The starting design is a nanobody modelled against a Pseudomonas fimbrial-type adhesion domain-containing protein, where it lies along a long loop and the neighbouring strands.

Target: MIRKLMASAAVVALSTASLTAFAANAGPDTGEIRFNGKIVEKTCTVAVNGVVSPAIANVTLPEANASLLQLPGNTTGDTPFTISVKDCLTNSGQAQVVFYSSNSDGNYLRNIAATDPADNALLELTDNNGNPLDLIGGTSTGLTLTAGQGSAVYKVRYYAKAAVTPGAVESTATYVISYP

Starting binder: EVQLVESGGGVVQPGGSLRLSCAASGFTFSYYAMSWVRQAPGKGPEWVSSIDGFDDMTLYADSVKGRFTISRDNSKNTLYLQMNSLRPEDTALYYCARDNGNINSYVYLDHIDHSSQGTLVTVSS

Predicted structure:
Amino acid sequence: MIRKLMASAAVVALSTASLTAFAANAGPDTGEIRFNGKIVEKTCTVAVNGVVSPAIANVTLPEANASLLQLPGNTTGDTPFTISVKDCLTNSGQAQVVFYSSNSDGNYLRNIAATDPADNALLELTDNNGNPLDLIGGTSTGLTLTAGQGSAVYKVRYYAKAAVTPGAVESTATYVISYP
Amino acid sequence: EVQLVESGGGVVQPGGSLRLSCAASGFTFSYYAMSWVRQAPGKGPEWVSSIDGFDDMTLYADSVKGRFTISRDNSKNTLYLQMNSLRPEDTALYYCARDNGNINSYVYLDHIDHSSQGTLVTVSS
């Protein structure tokens, strides 16, 4: 019967099994391969001002007088915040911290306050020395690890795009930490 | 739903001690900083103490340093305030609060996103 199907140039309906149409017995040419592996999450414990990721930390700037923010480039309200890590697999070395935001206006954080927003007010991220961080180019700052832990201080401040009006200011940033 | 339920308030004589407890539920307690806040009769709220989620770092208002001890037990989702050497000026409504990581900014209590109803501590003879 199979010879007639071959003579008609038709393969058995089980041709997708490549001669396995007989549903059947494992031949002497078959075997089992076992694959074993493990997927693990290898991250430090990370916190901002003691709030552990993935919980969202808030950093609150002091109230600022609009009179200090009337010319483009004026800044005030420099407010430190600390990123801390522990339980890192890397015992020592330099981790790199980079900040991003979906709410950027160039190198600044756009004011996304929903109610009574201040006009022309931005936020600026800096390192501990007041050097601006590049949100577009991803300025990397070092975080020294000792015994699987470390910290780095950053600052946020009000920045005037133009003469700032009174109102609420709110924005967000995301950080990423890379380990050597 | 975030819930904070405090207990342990009462009346005590000057120099006495009390221990406040705050039971937390509805969130991952170990991720958050926690604070105690008090409000004396006729006054605004006053920050008392905070403890972070990262390494249990503690901060105290100057008025309570050396007399009060904040602590937490993450296995029981419970915050504590041990108050020793109590004074009449410690009389207040004490409440616990979840702090959004602003442990270093005692002036701005507006980033407390949840607080308990409070327990009254009265220090009088």

Residues are numbered sequentially along each chain, without an antibody scheme. All structures and outcomes here are computed, and none has been checked by experiment.

The two main chains hydrogen bond along the loop: binder Y31 with target V52, binder G53 and F54 with target G50, and binder N100 with target N58. The F54 ring covers a patch on the target's strands, while binder H111 hydrogen bonds to target T60. Every mutation below is in the binder, and each mutant is built on and compared with the best design so far.

The first mutant changes A to M at position 33 and F to Q at position 54. A33 grazes target G50, while F54 rests against target T45, A47, G50, S84, V85 and K86. Predicted affinity falls. The mutant cannot be placed reliably, so its contacts are unknown. A polar amide may be a poor substitute for the ring, or methionine may crowd the loop.

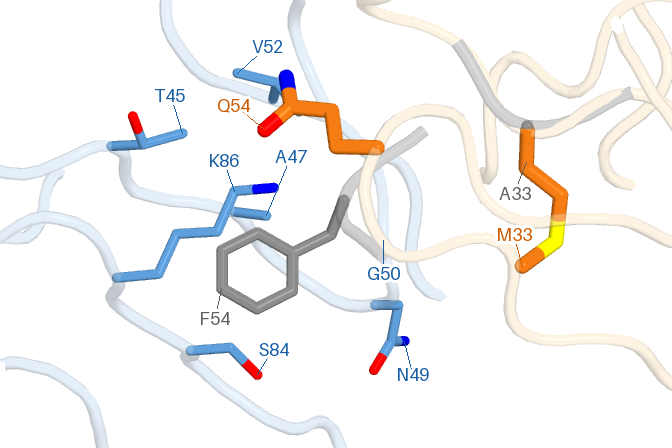
F to Q at 54 and A to M at 33, overlaid on the earlier pose near target A47, G50 and K86, with old side chains gray, new ones orange and target residues blue. In every panel, a dashed line is a polar contact in that particular model; the discussion ignores those that don't recur across predictions.

Next come Y to I at position 32 and D to Y at position 52. Y32 leans on target A55, and D52 on target G50. This mutant ranks lower, and its placement is uncertain. Isoleucine may not reach the alanine, and tyrosine may be too bulky beside the target backbone.

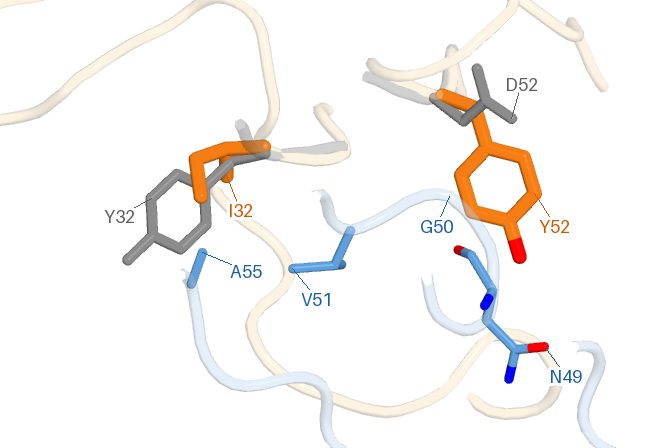
D to Y at 52 and Y to I at 32, overlaid on the earlier pose near target G50 and A55.

Now take Y to F at position 31 with N to L at position 102. Y31 lies against target V52, P54 and A55, while N102 only brushes target N58. Computed binding is about the same, and the mutations are not kept. F31 retains the tyrosine's contacts, and L102 has no lasting partner. The hydroxyl at 31 therefore seems dispensable on this nonpolar surface.

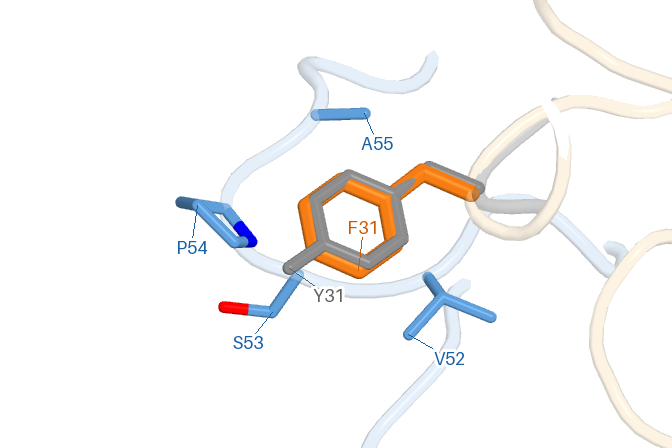
Y to F at 31, beside target V52, P54 and A55.

Another mutant combines D to S at position 52, beside target G50, with F to R at position 54, over the strand patch. The pair is predicted to impair binding. No dependable pose emerges, but arginine would bring a positive charge near target K86, which could add to the cost of losing the ring.

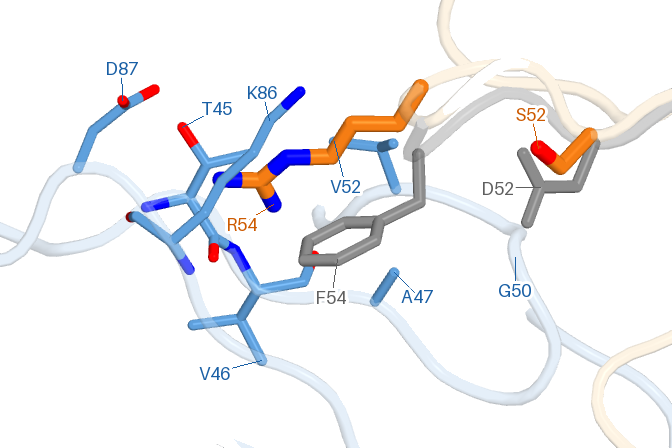
F to R at 54 and D to S at 52, overlaid on the earlier pose near target G50, K86 and D87.

G to A at position 101 adds a methyl group to a residue in faint contact with target N49, V51 and N58. Computed binding goes down, leaving the pose in doubt. There may be little room here, or the binder loop may need backbone angles that glycine adopts most easily.

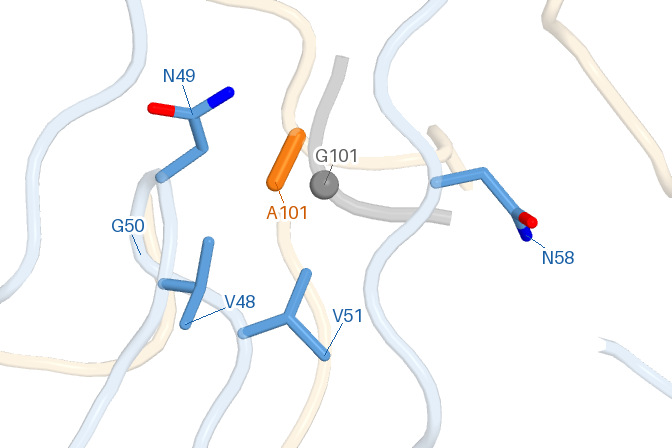
G to A at 101, beside target N49, V51 and N58.

F to Y at position 54 adds a hydroxyl to the ring on the strand patch, and D to R at position 99 reverses a charge that just reaches target V51. Predicted affinity drops, with no trustworthy structure to inspect. Burying a hydroxyl could be costly, although the charge reversal alone might account for the result.

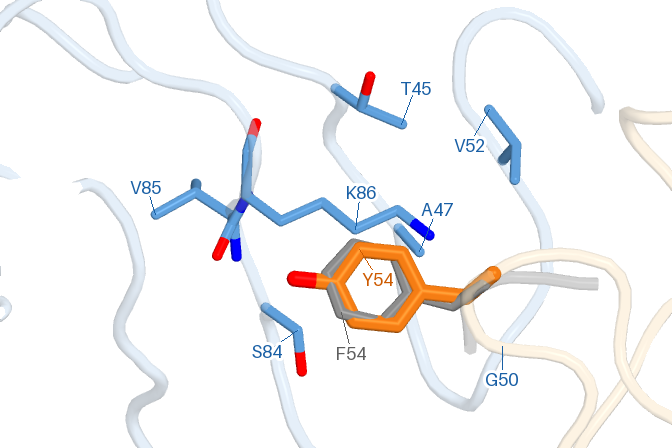
F to Y at 54, among target T45, A47, S84 and K86.

Consider F to L at position 54 with I to S at position 103. The first site faces the strand patch, and I103 skims target N49. The mutant ranks lower and has no settled placement. Leucine is hydrophobic but lacks a broad, flat face, so shape may matter here, though the serine's share is unknown.

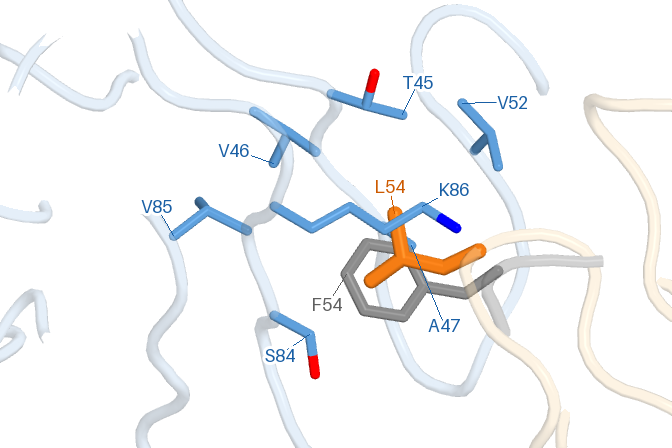
F to L at 54, among target T45, A47, V85 and K86.

The next pair is D to Y at position 55 and H to F at position 111. D55 lightly touches target K86, while H111 sits against target T60 and hydrogen bonds to it. Together they are predicted to impair binding. The new geometry is unclear, but a phenylalanine side chain cannot form that hydrogen bond, which is one plausible cause.

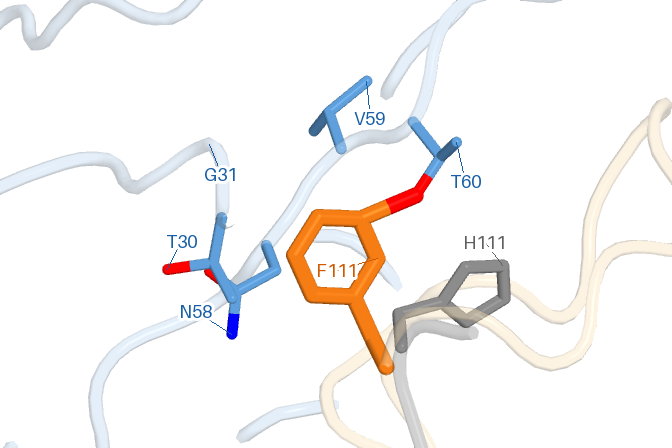
H to F at 111, near target N58, V59 and T60.

Y to D at position 31 replaces the ring on target V52, P54 and A55, and S to T at position 105 enlarges a residue that grazes target T60. Computed binding goes down, and the complex is poorly defined. A short, charged aspartate probably suits those nonpolar neighbours badly, though threonine may contribute.

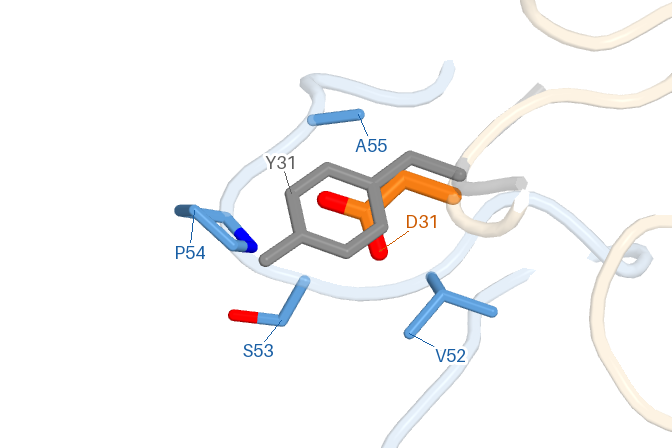
Y to D at 31, beside target V52, P54 and A55.

F to K at position 54 comes with Y to T at position 108. F54 covers the strand patch, whereas Y108 hardly meets target T60. Predicted affinity falls, and no contacts can be assigned with confidence. Lysine may cover the patch poorly and be repelled by target K86.

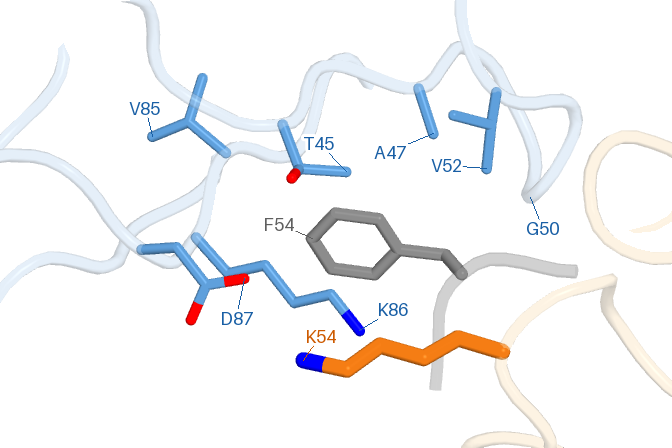
F to K at 54, overlaid on the earlier pose near target T45, A47 and K86.

Two tyrosines change next: Y to V at position 31, against target V52, P54 and A55, and Y to L at position 108, at the edge of target T60. The result ranks lower, without a reliable pose. Valine may be too short to span the ring's surface, although the pair does not isolate its effect.

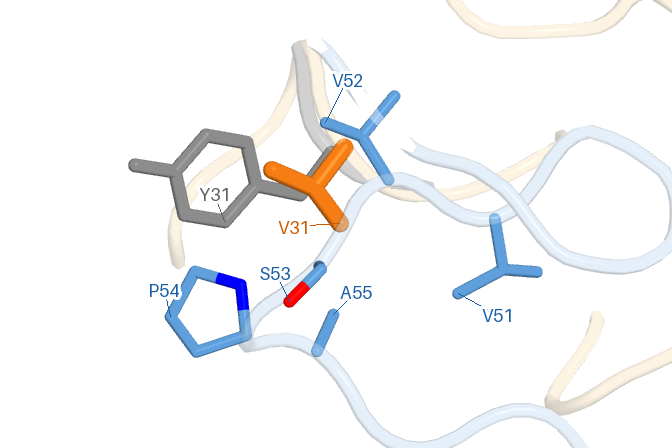
Y to V at 31, overlaid on the earlier pose near target V52, P54 and A55.

Y to I at position 31, alone, alters the same contact with target V52, P54 and A55. It is predicted to impair binding, and the placement becomes uncertain. Since phenylalanine is tolerated here, the site seems to need an aromatic ring more than hydrophobicity alone. The starting design remains the best design so far.

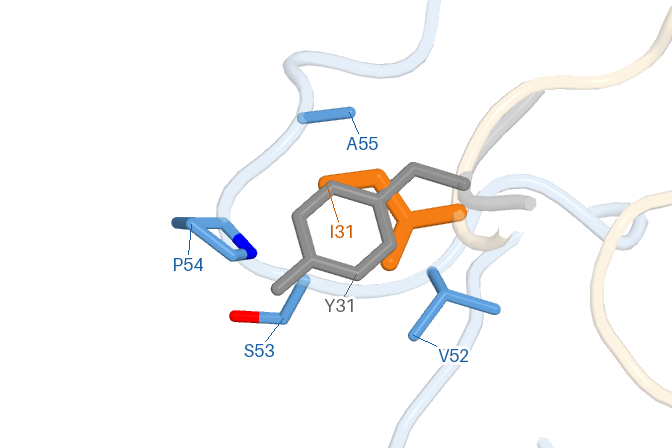
Y to I at 31, beside target V52, P54 and A55.

Now I changes to T at position 103 and N to G at position 104. I103 brushes target N49, and N104 has no consistent target contact. Predicted affinity rises, and both mutations are carried forward. The contacts stay much the same, so they do not explain the gain. Less exposed hydrophobic surface or an easier loop turn might.

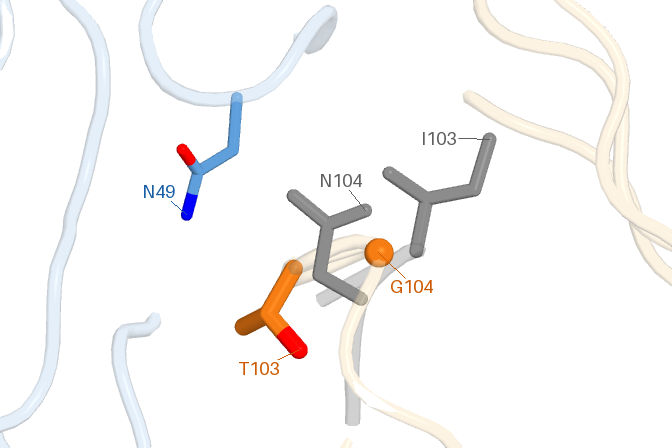
I to T at 103 and N to G at 104 near target N49, with the old binder overlaid on the new pose.

On this background, Y to L at position 108 replaces a ring that makes no lasting contact with the target. Computed binding is essentially unchanged, and the mutation is left behind. L108 does settle against target T60, but that contact apparently adds little.

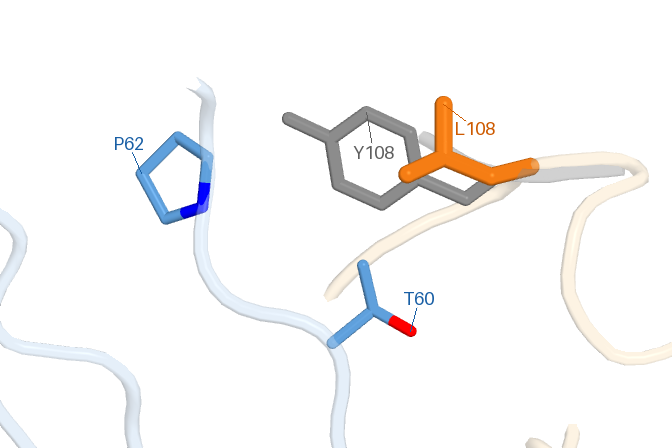
Y to L at 108, near target T60 and P62.

N to M at position 100 is paired with Y to T at position 108. N100 lies against target N58, with a hydrogen bond beyond their backbone one, while Y108 has no steady partner. The mutant ranks higher and becomes the best design so far. M100 loses the extra hydrogen bond but keeps the backbone bond and packing, and now reaches target I56. Binder T108 meets target T60, and binder T103 gains a hydrogen bond to the backbone of target N49. Methionine against isoleucine is a plausible hydrophobic gain, but neither mutation can be credited alone.

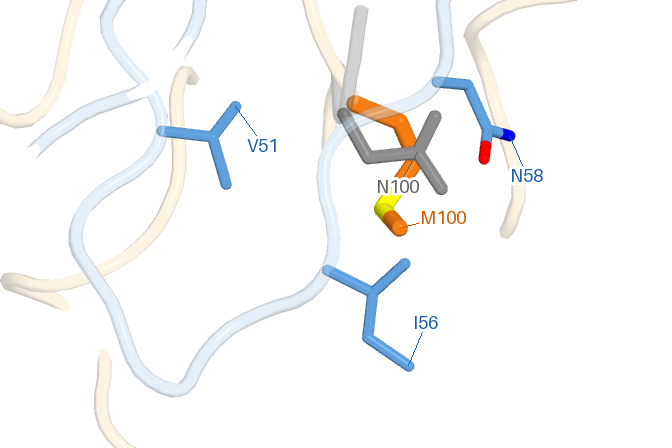
N to M at 100, beside target V51, I56 and N58.

Next, F becomes P at position 54, on the strand patch, and M becomes D at position 100, against target I56 and N58. Predicted affinity falls sharply, and no convincing pose remains. Proline lacks both the aromatic ring and a backbone NH, while aspartate brings charge to a nonpolar contact, so two anchors probably suffer together.

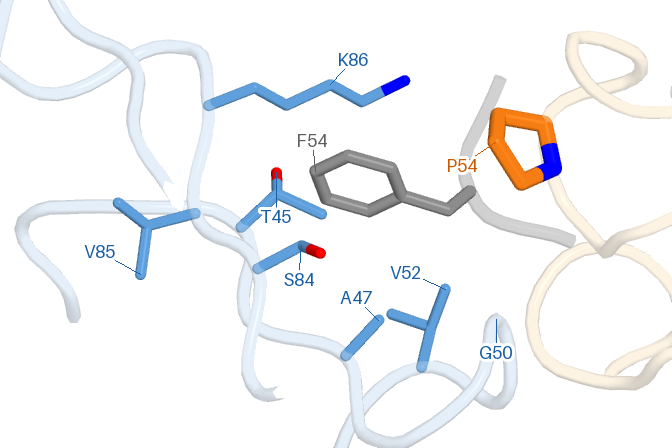
F to P at 54, overlaid on the earlier pose near target A47, G50 and K86.

S to P at position 105 changes a residue that only just reaches target P80. Computed binding goes up, and the proline is kept. P105 nestles against target P80. Elsewhere, binder F54 regains a backbone hydrogen bond with target G50 that had lapsed, while binder H111 loses its packing against target T60. Proline likely adds nonpolar contact and may also stiffen the binder loop.

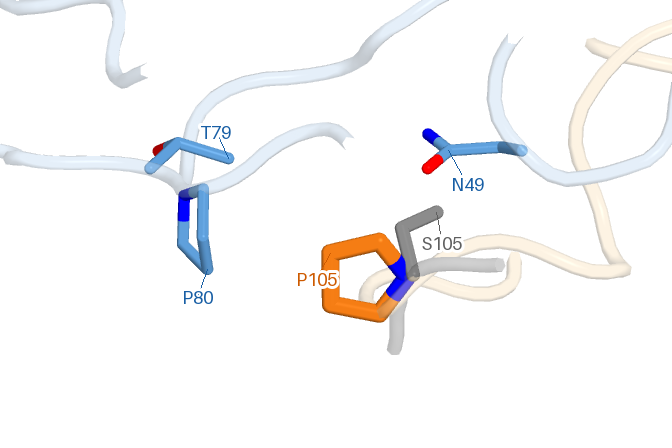
S to P at 105, near target N49, T79 and P80.

D to S at position 52 and M to G at position 100 trim the side chain on target G50 and remove the one on target I56 and N58. This mutant ranks far lower, and the binder shifts. S52 only grazes target G50, and G100 keeps just the backbone hydrogen bond with target N58. The lost packing probably matters, though its cost cannot be divided between the sites.

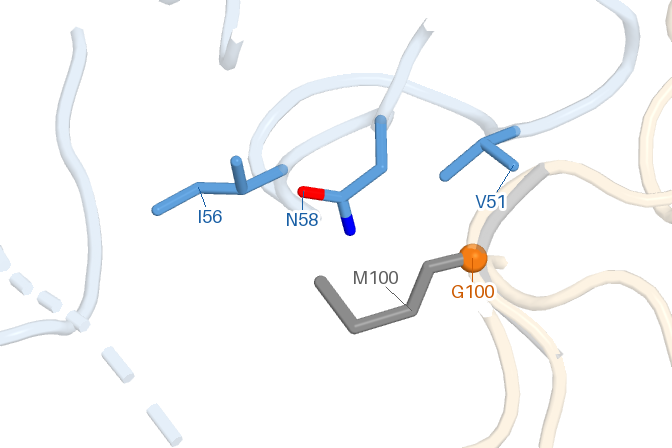
M to G at 100 near target V51, I56 and N58, with the old binder overlaid on the new pose.

The best design overall carries M100, T103, G104, P105 and T108. It ranks far higher than the start, and its interface is predicted with confidence.

Final binder: EVQLVESGGGVVQPGGSLRLSCAASGFTFSYYAMSWVRQAPGKGPEWVSSIDGFDDMTLYADSVKGRFTISRDNSKNTLYLQMNSLRPEDTALYYCARDMGNTGPYVTLDHIDHSSQGTLVTVSS

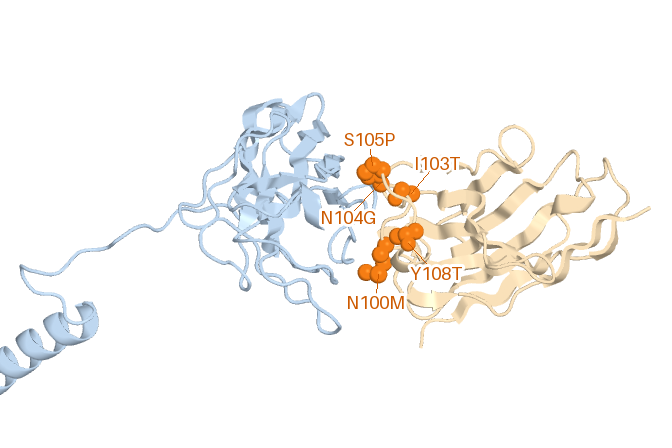
The whole final complex, with the target pale blue, the binder pale orange and side chains that differ from the start as orange spheres.

For this target, the predictions favor a binder that hydrogen bonds to the loop backbone at target G50, V52 and N58 and surrounds those bonds with well-fitted side chains. They favor an aromatic ring, Y or F, at binder position 31 against target V52 and P54, and phenylalanine at binder position 54 over the strands, though every replacement there comes with a second mutation. Proline at binder position 105 suits target P80. Methionine at 100, reaching target I56, is favored together with T108, as is T103, near target N49, together with G104. Binder Y32, D52, Y106 and H111 complete the interface at target A55, G50 and T60.

The predictions argue against aliphatic or acidic residues at binder position 31 and against even a methyl group on G101. With less certainty, since the evidence comes from pairs, they also discourage replacing binder F54, D52 or H111, or putting aspartate or glycine at position 100.